# Reading a nanobody interface through CDR3 mutations

The starting design is a 125-residue nanobody with no reliably modelled way of sitting on its target, a DUF6894 domain-containing protein from Mesorhizobium. Every structure and binding effect described here is computed, not measured.

Target sequence: MARFFFDLTDNGTPYPDTEGTELASLDAAEDEAARALFEIVKDQVPGGTFRQVAFQVHDGTSISLFEVKVTCEVTRAAHSDDRPLEA

Starting design: QVQLQESGGGLVQPGGSLRLSCAASGFTFGDYPMSWVRQAPGEGREWVSYINDDGSSTYYADSVKGRFTIARDNVKNTLYLLMDSLKSDDTAVYYCARAFRLILLERRPELIRVWGQGTQVTVSS

The predicted pose of the binder on its target:
Amino acid sequence: MARFFFDLTDNGTPYPDTEGTELASLDAAEDEAARALFEIVKDQVPGGTFRQVAFQVHDGTSISLFEVKVTCEVTRAAHSDDRPLEA
Amino acid sequence: QVQLQESGGGLVQPGGSLRLSCAASGFTFGDYPMSWVRQAPGEGREWVSYINDDGSSTYYADSVKGRFTIARDNVKNTLYLLMDSLKSDDTAVYYCARAFRLILLERRPELIRVWGQGTQVTVSS
Repeated sequence: MARFFFDLTDNGTPYPDTEGTELASLDAAEDEAARALFEIVKDQVPGGTFRQVAFQVHDGTSISLFEVKVTCEVTRAAHSDDRPLEA
Repeated sequence: QVQLQESGGGLVQPGGSLRLSCAASGFTFGDYPMSWVRQAPGEGREWVSYINDDGSSTYYADSVKGRFTIARDNVKNTLYLLMDSLKSDDTAVYYCARAFRLILLERRPELIRVWGQGTQVTVSS
């Protein structure tokens, strides 16, 4: 068991983890971080064109162990002649 | 419209008991885990308890373990917190919150976006 700290960034807004969570291994921390990001994104999908949510995971020091990131982008399809969509 | 409405708070003596209720509407209650979170005067929000979507798994903060019981009724769309052996340290506003499925997020009330208005619990002699 080790204690991992899951600092969240949501479109640039930081949410530091001050308490941490005890997990069995680094692999467990990676799995939990990924699953947690999908829960956050699913619960509050914005109507905009970009959302990036990430966990920066560390062991209580300033050195990151890993990062897990989910990016949602809406990209408009380009026309074949590449002309502007409006006058 | 997603709504959570708490009730059942009040003034109680040390050693007393209360039952809090939270009525949910505007979403499929049985698809979501739920939490109770409290905020004492001048303090940040403190996670209290968590129950998964079907009620088969419950979790408690160490400060309330053995004294509080979380329960849910998915037919009536209602969350409960049964509080026994109340202490002055339990004085707080208690909020019902729609939680995430993952236990990693249960202790992160700053990440929760769906809250009730809160109900005041005051424990004084």

Numbering runs sequentially along each chain. Each mutant changes one residue in the binder's CDR3 loop and is compared with the template, meaning the best design so far.

## R113E

Q: Does R113E help or hurt predicted binding?

A: Neither. The mutation reverses a charge, but the binder finds no dependable placement with either residue, so there are no contacts to interpret. The starting design remains the template.

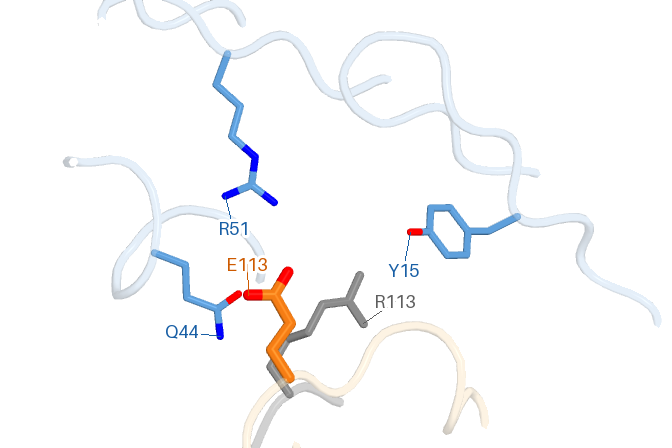
R113E, with the old side chain in gray, the new one in orange, and target Y15, Q44 and R51 in blue. The close-ups each come from a single predicted structure, whose polar contacts are dashed; the text follows the consensus of the predictions, so the two can differ.

## L102S

Q: Does the L102S mutant retain less predicted affinity than the template?

A: No, it is predicted to hold far more. The previously uncertain binder now has a defined position, with S102 against A36 of the target helix and its backbone hydrogen-bonded to target E39. Serine's small size may allow a close approach that leucine obstructs. This mutant becomes the template.

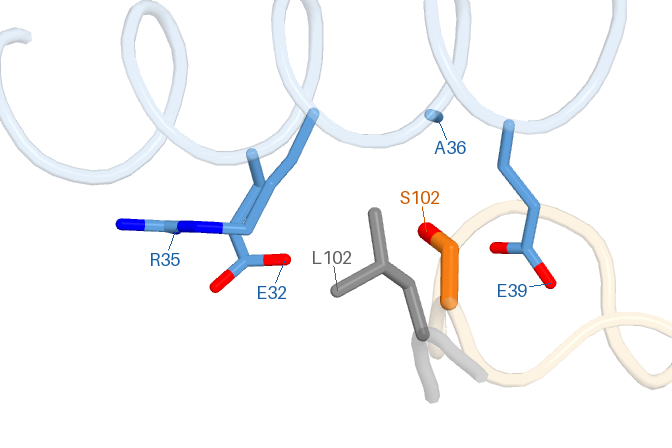
L102S with target E32, R35, A36 and E39.

## F100P

Q: Were the binder to carry F100P, how would it fare?

A: Likely far worse than the template. F100 rests against target E39 and I40, whereas proline only grazes E39. Binder S102 also loses its backbone hydrogen bond, and binder L104 its contact with target A33. Proline removes the aromatic surface and probably distorts the loop too. F100 stays.

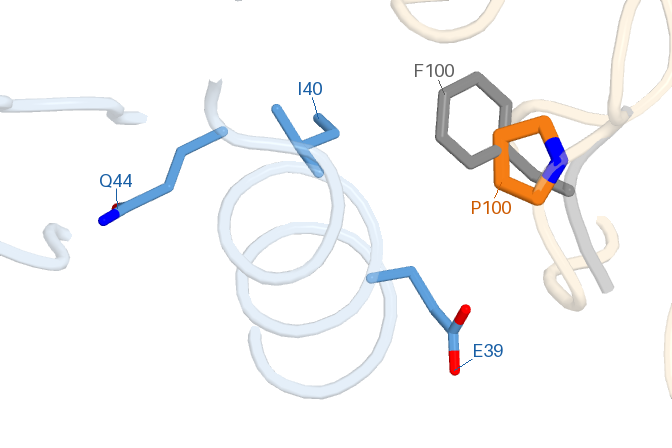
F100P with target E39, I40 and Q44.

## E110G

Q: Is E110G expected to help or hurt?

A: Neither. Glycine gives up most of the glutamate's contact with target Y15, while binder Y32 gains contact with target D43 and binder R98 hydrogen-bonds to the D43 backbone. These changes may cancel out. The template keeps E110.

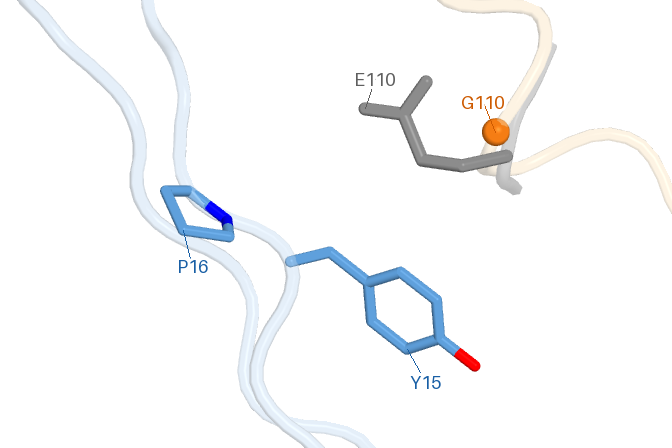
E110G with target Y15 and P16.

## E106I

Q: Does the E106I mutant keep less modelled affinity than the template?

A: No, it is modelled to hold more. Neither residue touches the target consistently, so contacts do not explain the gain. Removing a negative charge may ease the approach to this acidic target. E106I is carried forward.

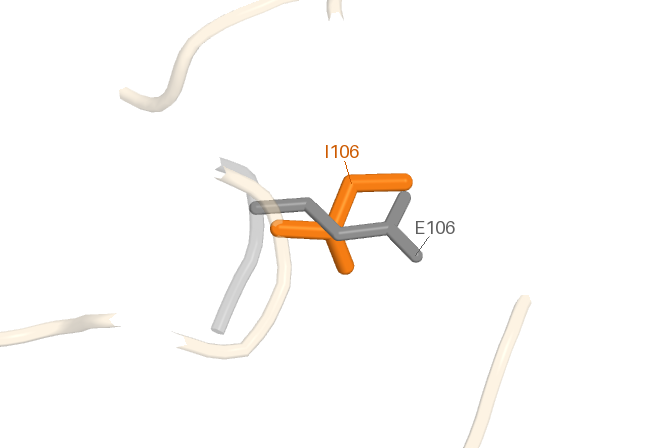
E106I, with no target residue close enough to draw.

## P109V

Q: How would a binder carrying P109V fare?

A: Likely on par with the template. Neither proline nor valine makes lasting contact. Elsewhere, binder L104 gains target F55, binder L111 trades target Y15 for I40, and binder R108 leaves target D17. The reshuffle brings no apparent advantage, and P109 stays.

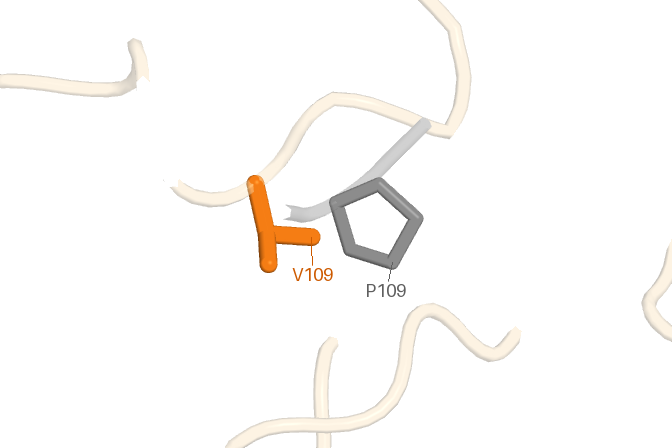
P109V, with no target residue near enough to show.

## L105Q

Q: Does L105Q help or hurt computed binding?

A: It hurts badly. Leucine lies against A36 and I40 on the target helix. Glutamine only brushes target I40 and F55, and binder L104 loses target A33. A polar amide seems a poor match for this hydrophobic patch, so L105 remains.

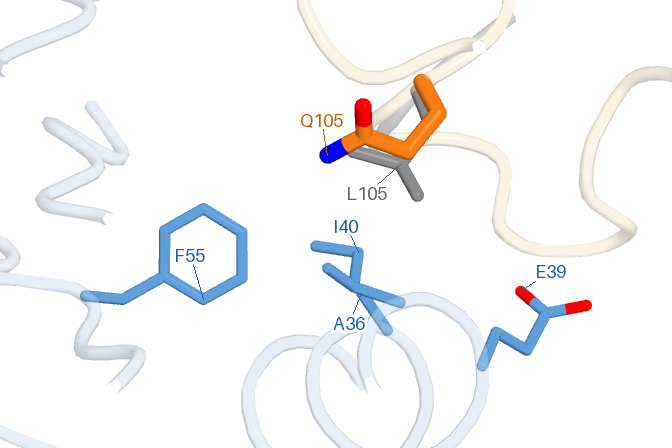
L105Q with target A36, E39, I40 and F55.

## L111V

Q: Is the L111V mutant expected to retain less affinity than the template?

A: No, it is expected to hold more. Leucine contacts L8 and Y15 on the target's strands, while valine meets I40 on its helix. Binder R108 loses contact with target D17. The shorter hydrophobic side chain may fit better beside the helix. L111V joins the template.

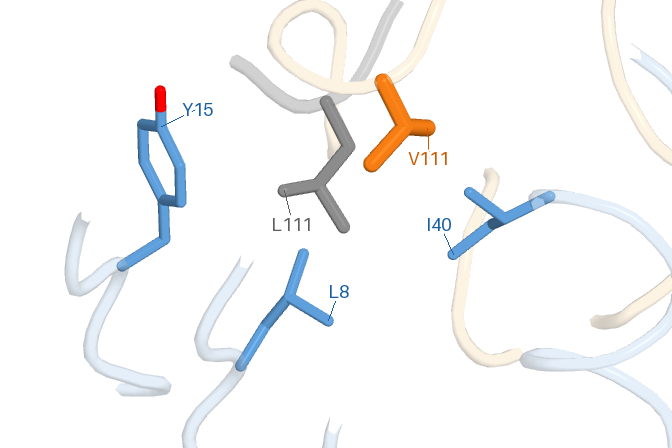
L111V with target L8, Y15 and I40.

## F100Y

Q: Were the binder to carry F100Y, how would it compare with the template?

A: Likely about equal. Tyrosine preserves the packing against target E39 and D43 and adds hydrogen bonds to D43 and Q44, while binder R113 gains contact with Q44. The new bonds may only repay the cost of taking the hydroxyl out of water. F100 is kept.

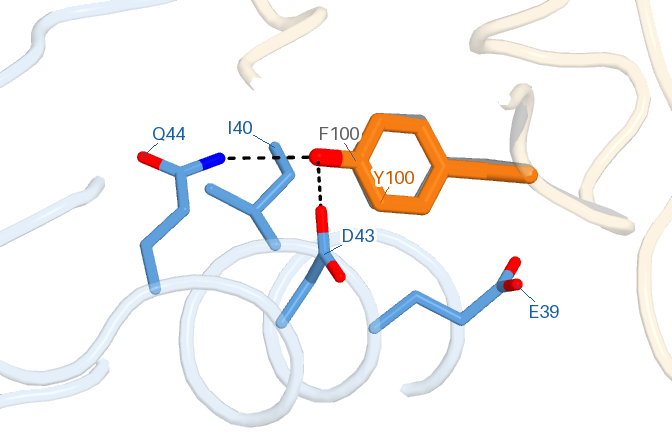
F100Y with target E39, I40, D43 and Q44.

## R107Y

Q: Is R107Y predicted to help or hurt?

A: It hurts. Arginine forms a salt bridge with E19 in a target loop. Tyrosine still touches E19 but cannot pair with its charge, which probably accounts for the loss. R107 stays.

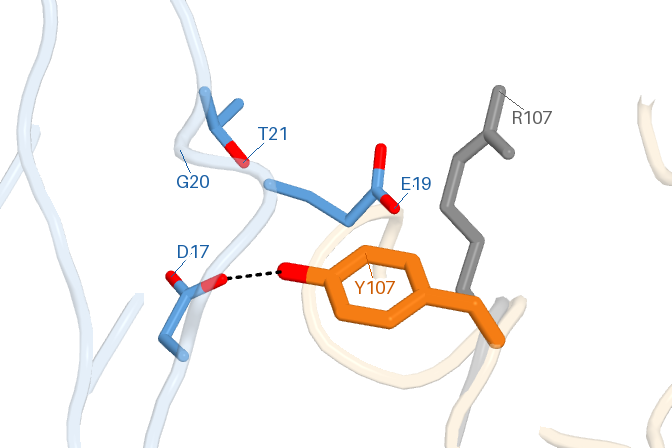
R107Y with target D17, E19, G20 and T21.

## F100M

Q: Does the F100M mutant retain less computed affinity than the template?

A: No, about the same. Methionine keeps the contacts with target E39 and D43 and also reaches I40. Taken with tyrosine and proline, this suggests that the position needs a large, mostly nonpolar side chain, aromatic or otherwise. The template is unchanged.

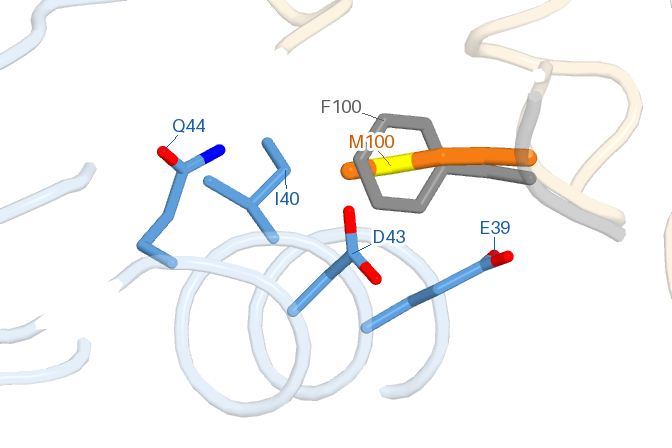
F100M with target E39, I40, D43 and Q44.

## L104M

Q: How would the binder fare with L104M?

A: Likely far worse than the template. Leucine nestles between the target's strands (F6, T21, F55) and helix (E32, A33, A36). Methionine keeps all of these but T21. Binder S102 shifts a hydrogen bond from target E32 to E39, binder I103 loses E32, and binder R108 gains target D17. The longer, unbranched chain may fit the pocket poorly and displace its neighbours. L104 remains.

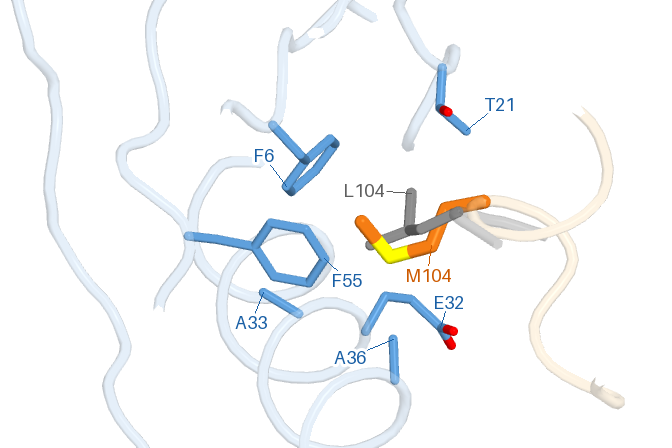
L104M with target F6, T21, E32, A33, A36 and F55.

## R113Y

Q: Does R113Y help or hurt modelled binding?

A: Neither. Arginine sits near the similarly charged target R51, whereas tyrosine leans on target Q44. Since removing the charge brings no clear gain, the repulsion is probably mild. The template keeps R113.

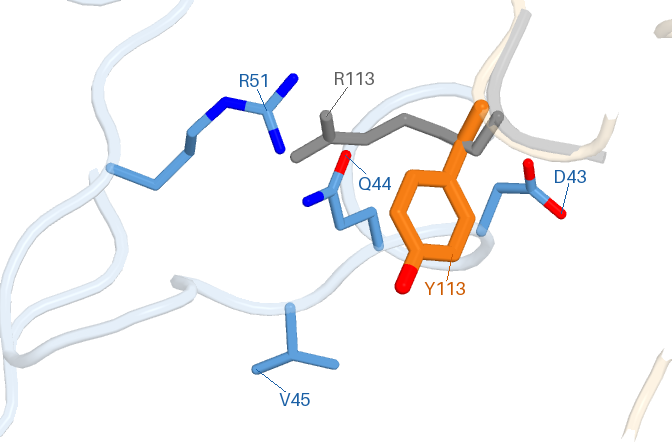
R113Y with target D43, Q44, V45 and R51.

## R108Q

Q: Does the R108Q mutant have less predicted affinity than the template?

A: Yes, it is predicted to retain less. Arginine hydrogen-bonds to the backbone of target F6 and Y15, while glutamine just skims Y15. Glutamine can donate hydrogen bonds too, but it is probably too short to reach these partners. R108 stays.

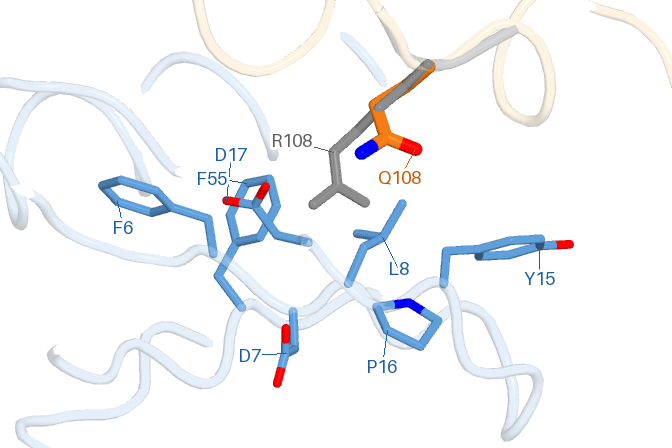
R108Q with target F6, D7, L8, Y15, P16, D17 and F55.

## E110L

Q: Were E110L introduced, how would the binder fare?

A: Likely worse than the template. Both side chains rest on target Y15, but with leucine, binder V111 loses target I40. Glycine's neutral result in an earlier template suggests that the charge is dispensable, so leucine's branched bulk may be shifting its neighbour. E110 is retained.

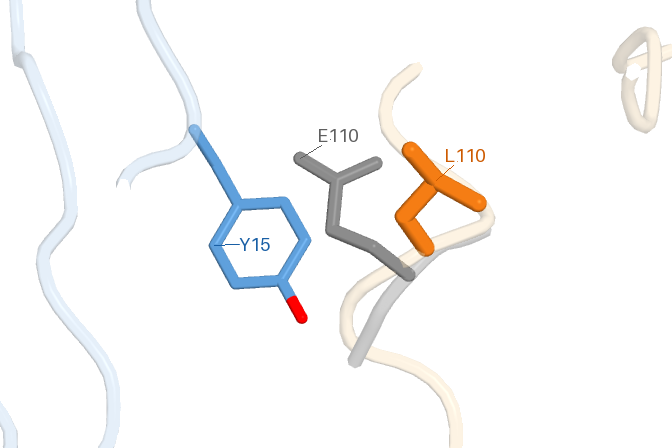
E110L with target Y15.

## R108G

Q: Is R108G expected to help or hurt?

A: It hurts. Glycine loses arginine's hydrogen bonds to the backbone of target F6 and Y15 and makes no stable contact of its own. As with glutamine, lost reach is a plausible cause. The template keeps R108.

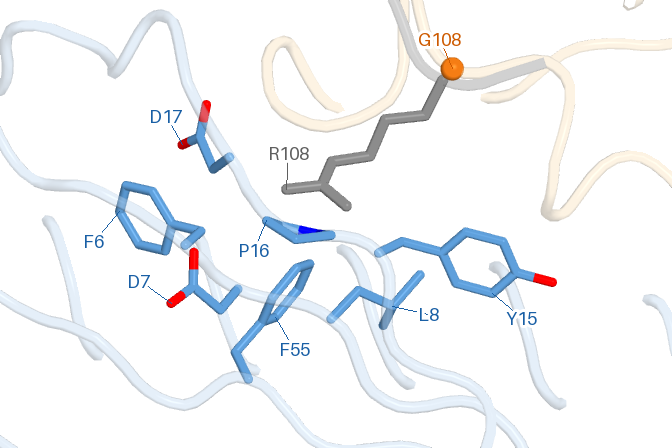
R108G with target F6, D7, L8, Y15, P16, D17 and F55.

## L104W

Q: Does the L104W mutant retain less modelled affinity than the template?

A: Yes, it is modelled to retain far less. Tryptophan keeps most of leucine's partners and hydrogen-bonds to target E32, but loses A33. Binder I103 comes off target T21 and E32, and binder S102 again shifts its hydrogen bond from E32 to E39. The large ring probably crowds the pocket. L104 stays.

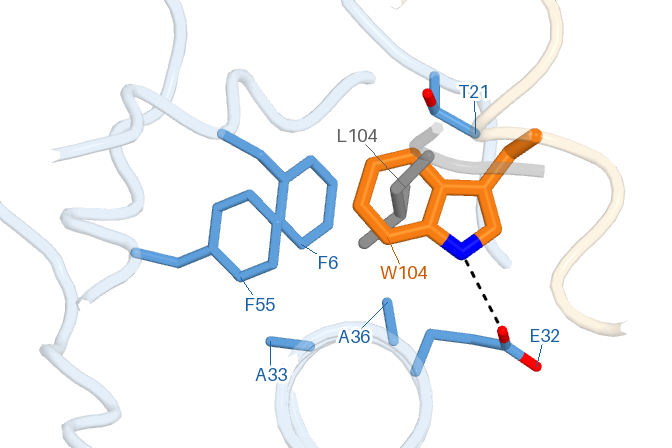
L104W with target F6, T21, E32, A33, A36 and F55.

## The resulting design and what the target wants

The best design carries L102S, E106I and L111V. It is predicted to bind far better than the starting design, through a confidently modelled interface.

Final sequence: QVQLQESGGGLVQPGGSLRLSCAASGFTFGDYPMSWVRQAPGEGREWVSYINDDGSSTYYADSVKGRFTIARDNVKNTLYLLMDSLKSDDTAVYYCARAFRSILLIRRPEVIRVWGQGTQVTVSS

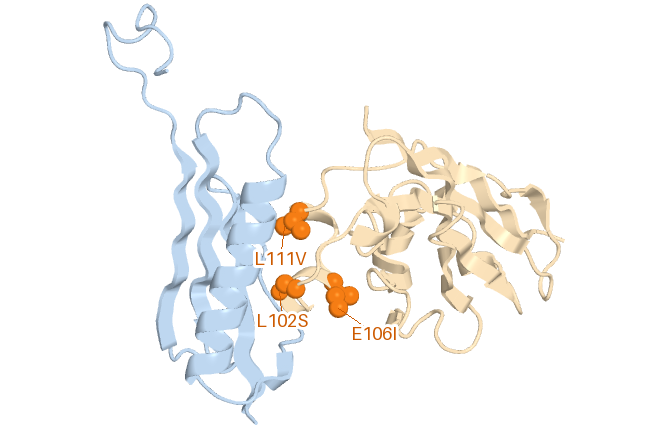
The whole final complex, with the target in pale blue, the binder in pale orange, and the side chains changed by L102S, E106I and L111V as orange spheres.

The predictions favor a CDR3 that fits hydrophobic side chains between the target's helix and strands. Leucine at binder position 104 is central, and shape seems to matter as much as hydrophobicity there. Along the helix, they favor leucine at 105 against target A36 and I40, a compact valine at 111 against I40, and a large, mostly nonpolar residue at 100. A small serine suits 102, where in the final design it hydrogen-bonds to target E32 and, through its backbone, to E39.

Around this core, the predictions favor arginine at binder 107 to pair with target E19, and at 108 to reach the strand backbone. Binder R98 forms a salt bridge with target D43, though no mutant tests it. Isoleucine is preferred to glutamate at binder 106, while 109 and 113 tolerate the mutations tried.

The predictions argue against proline at binder 100, leucine at 102 or 110, methionine or tryptophan at 104, a polar glutamine at 105, and giving up the arginine at either 107 or 108.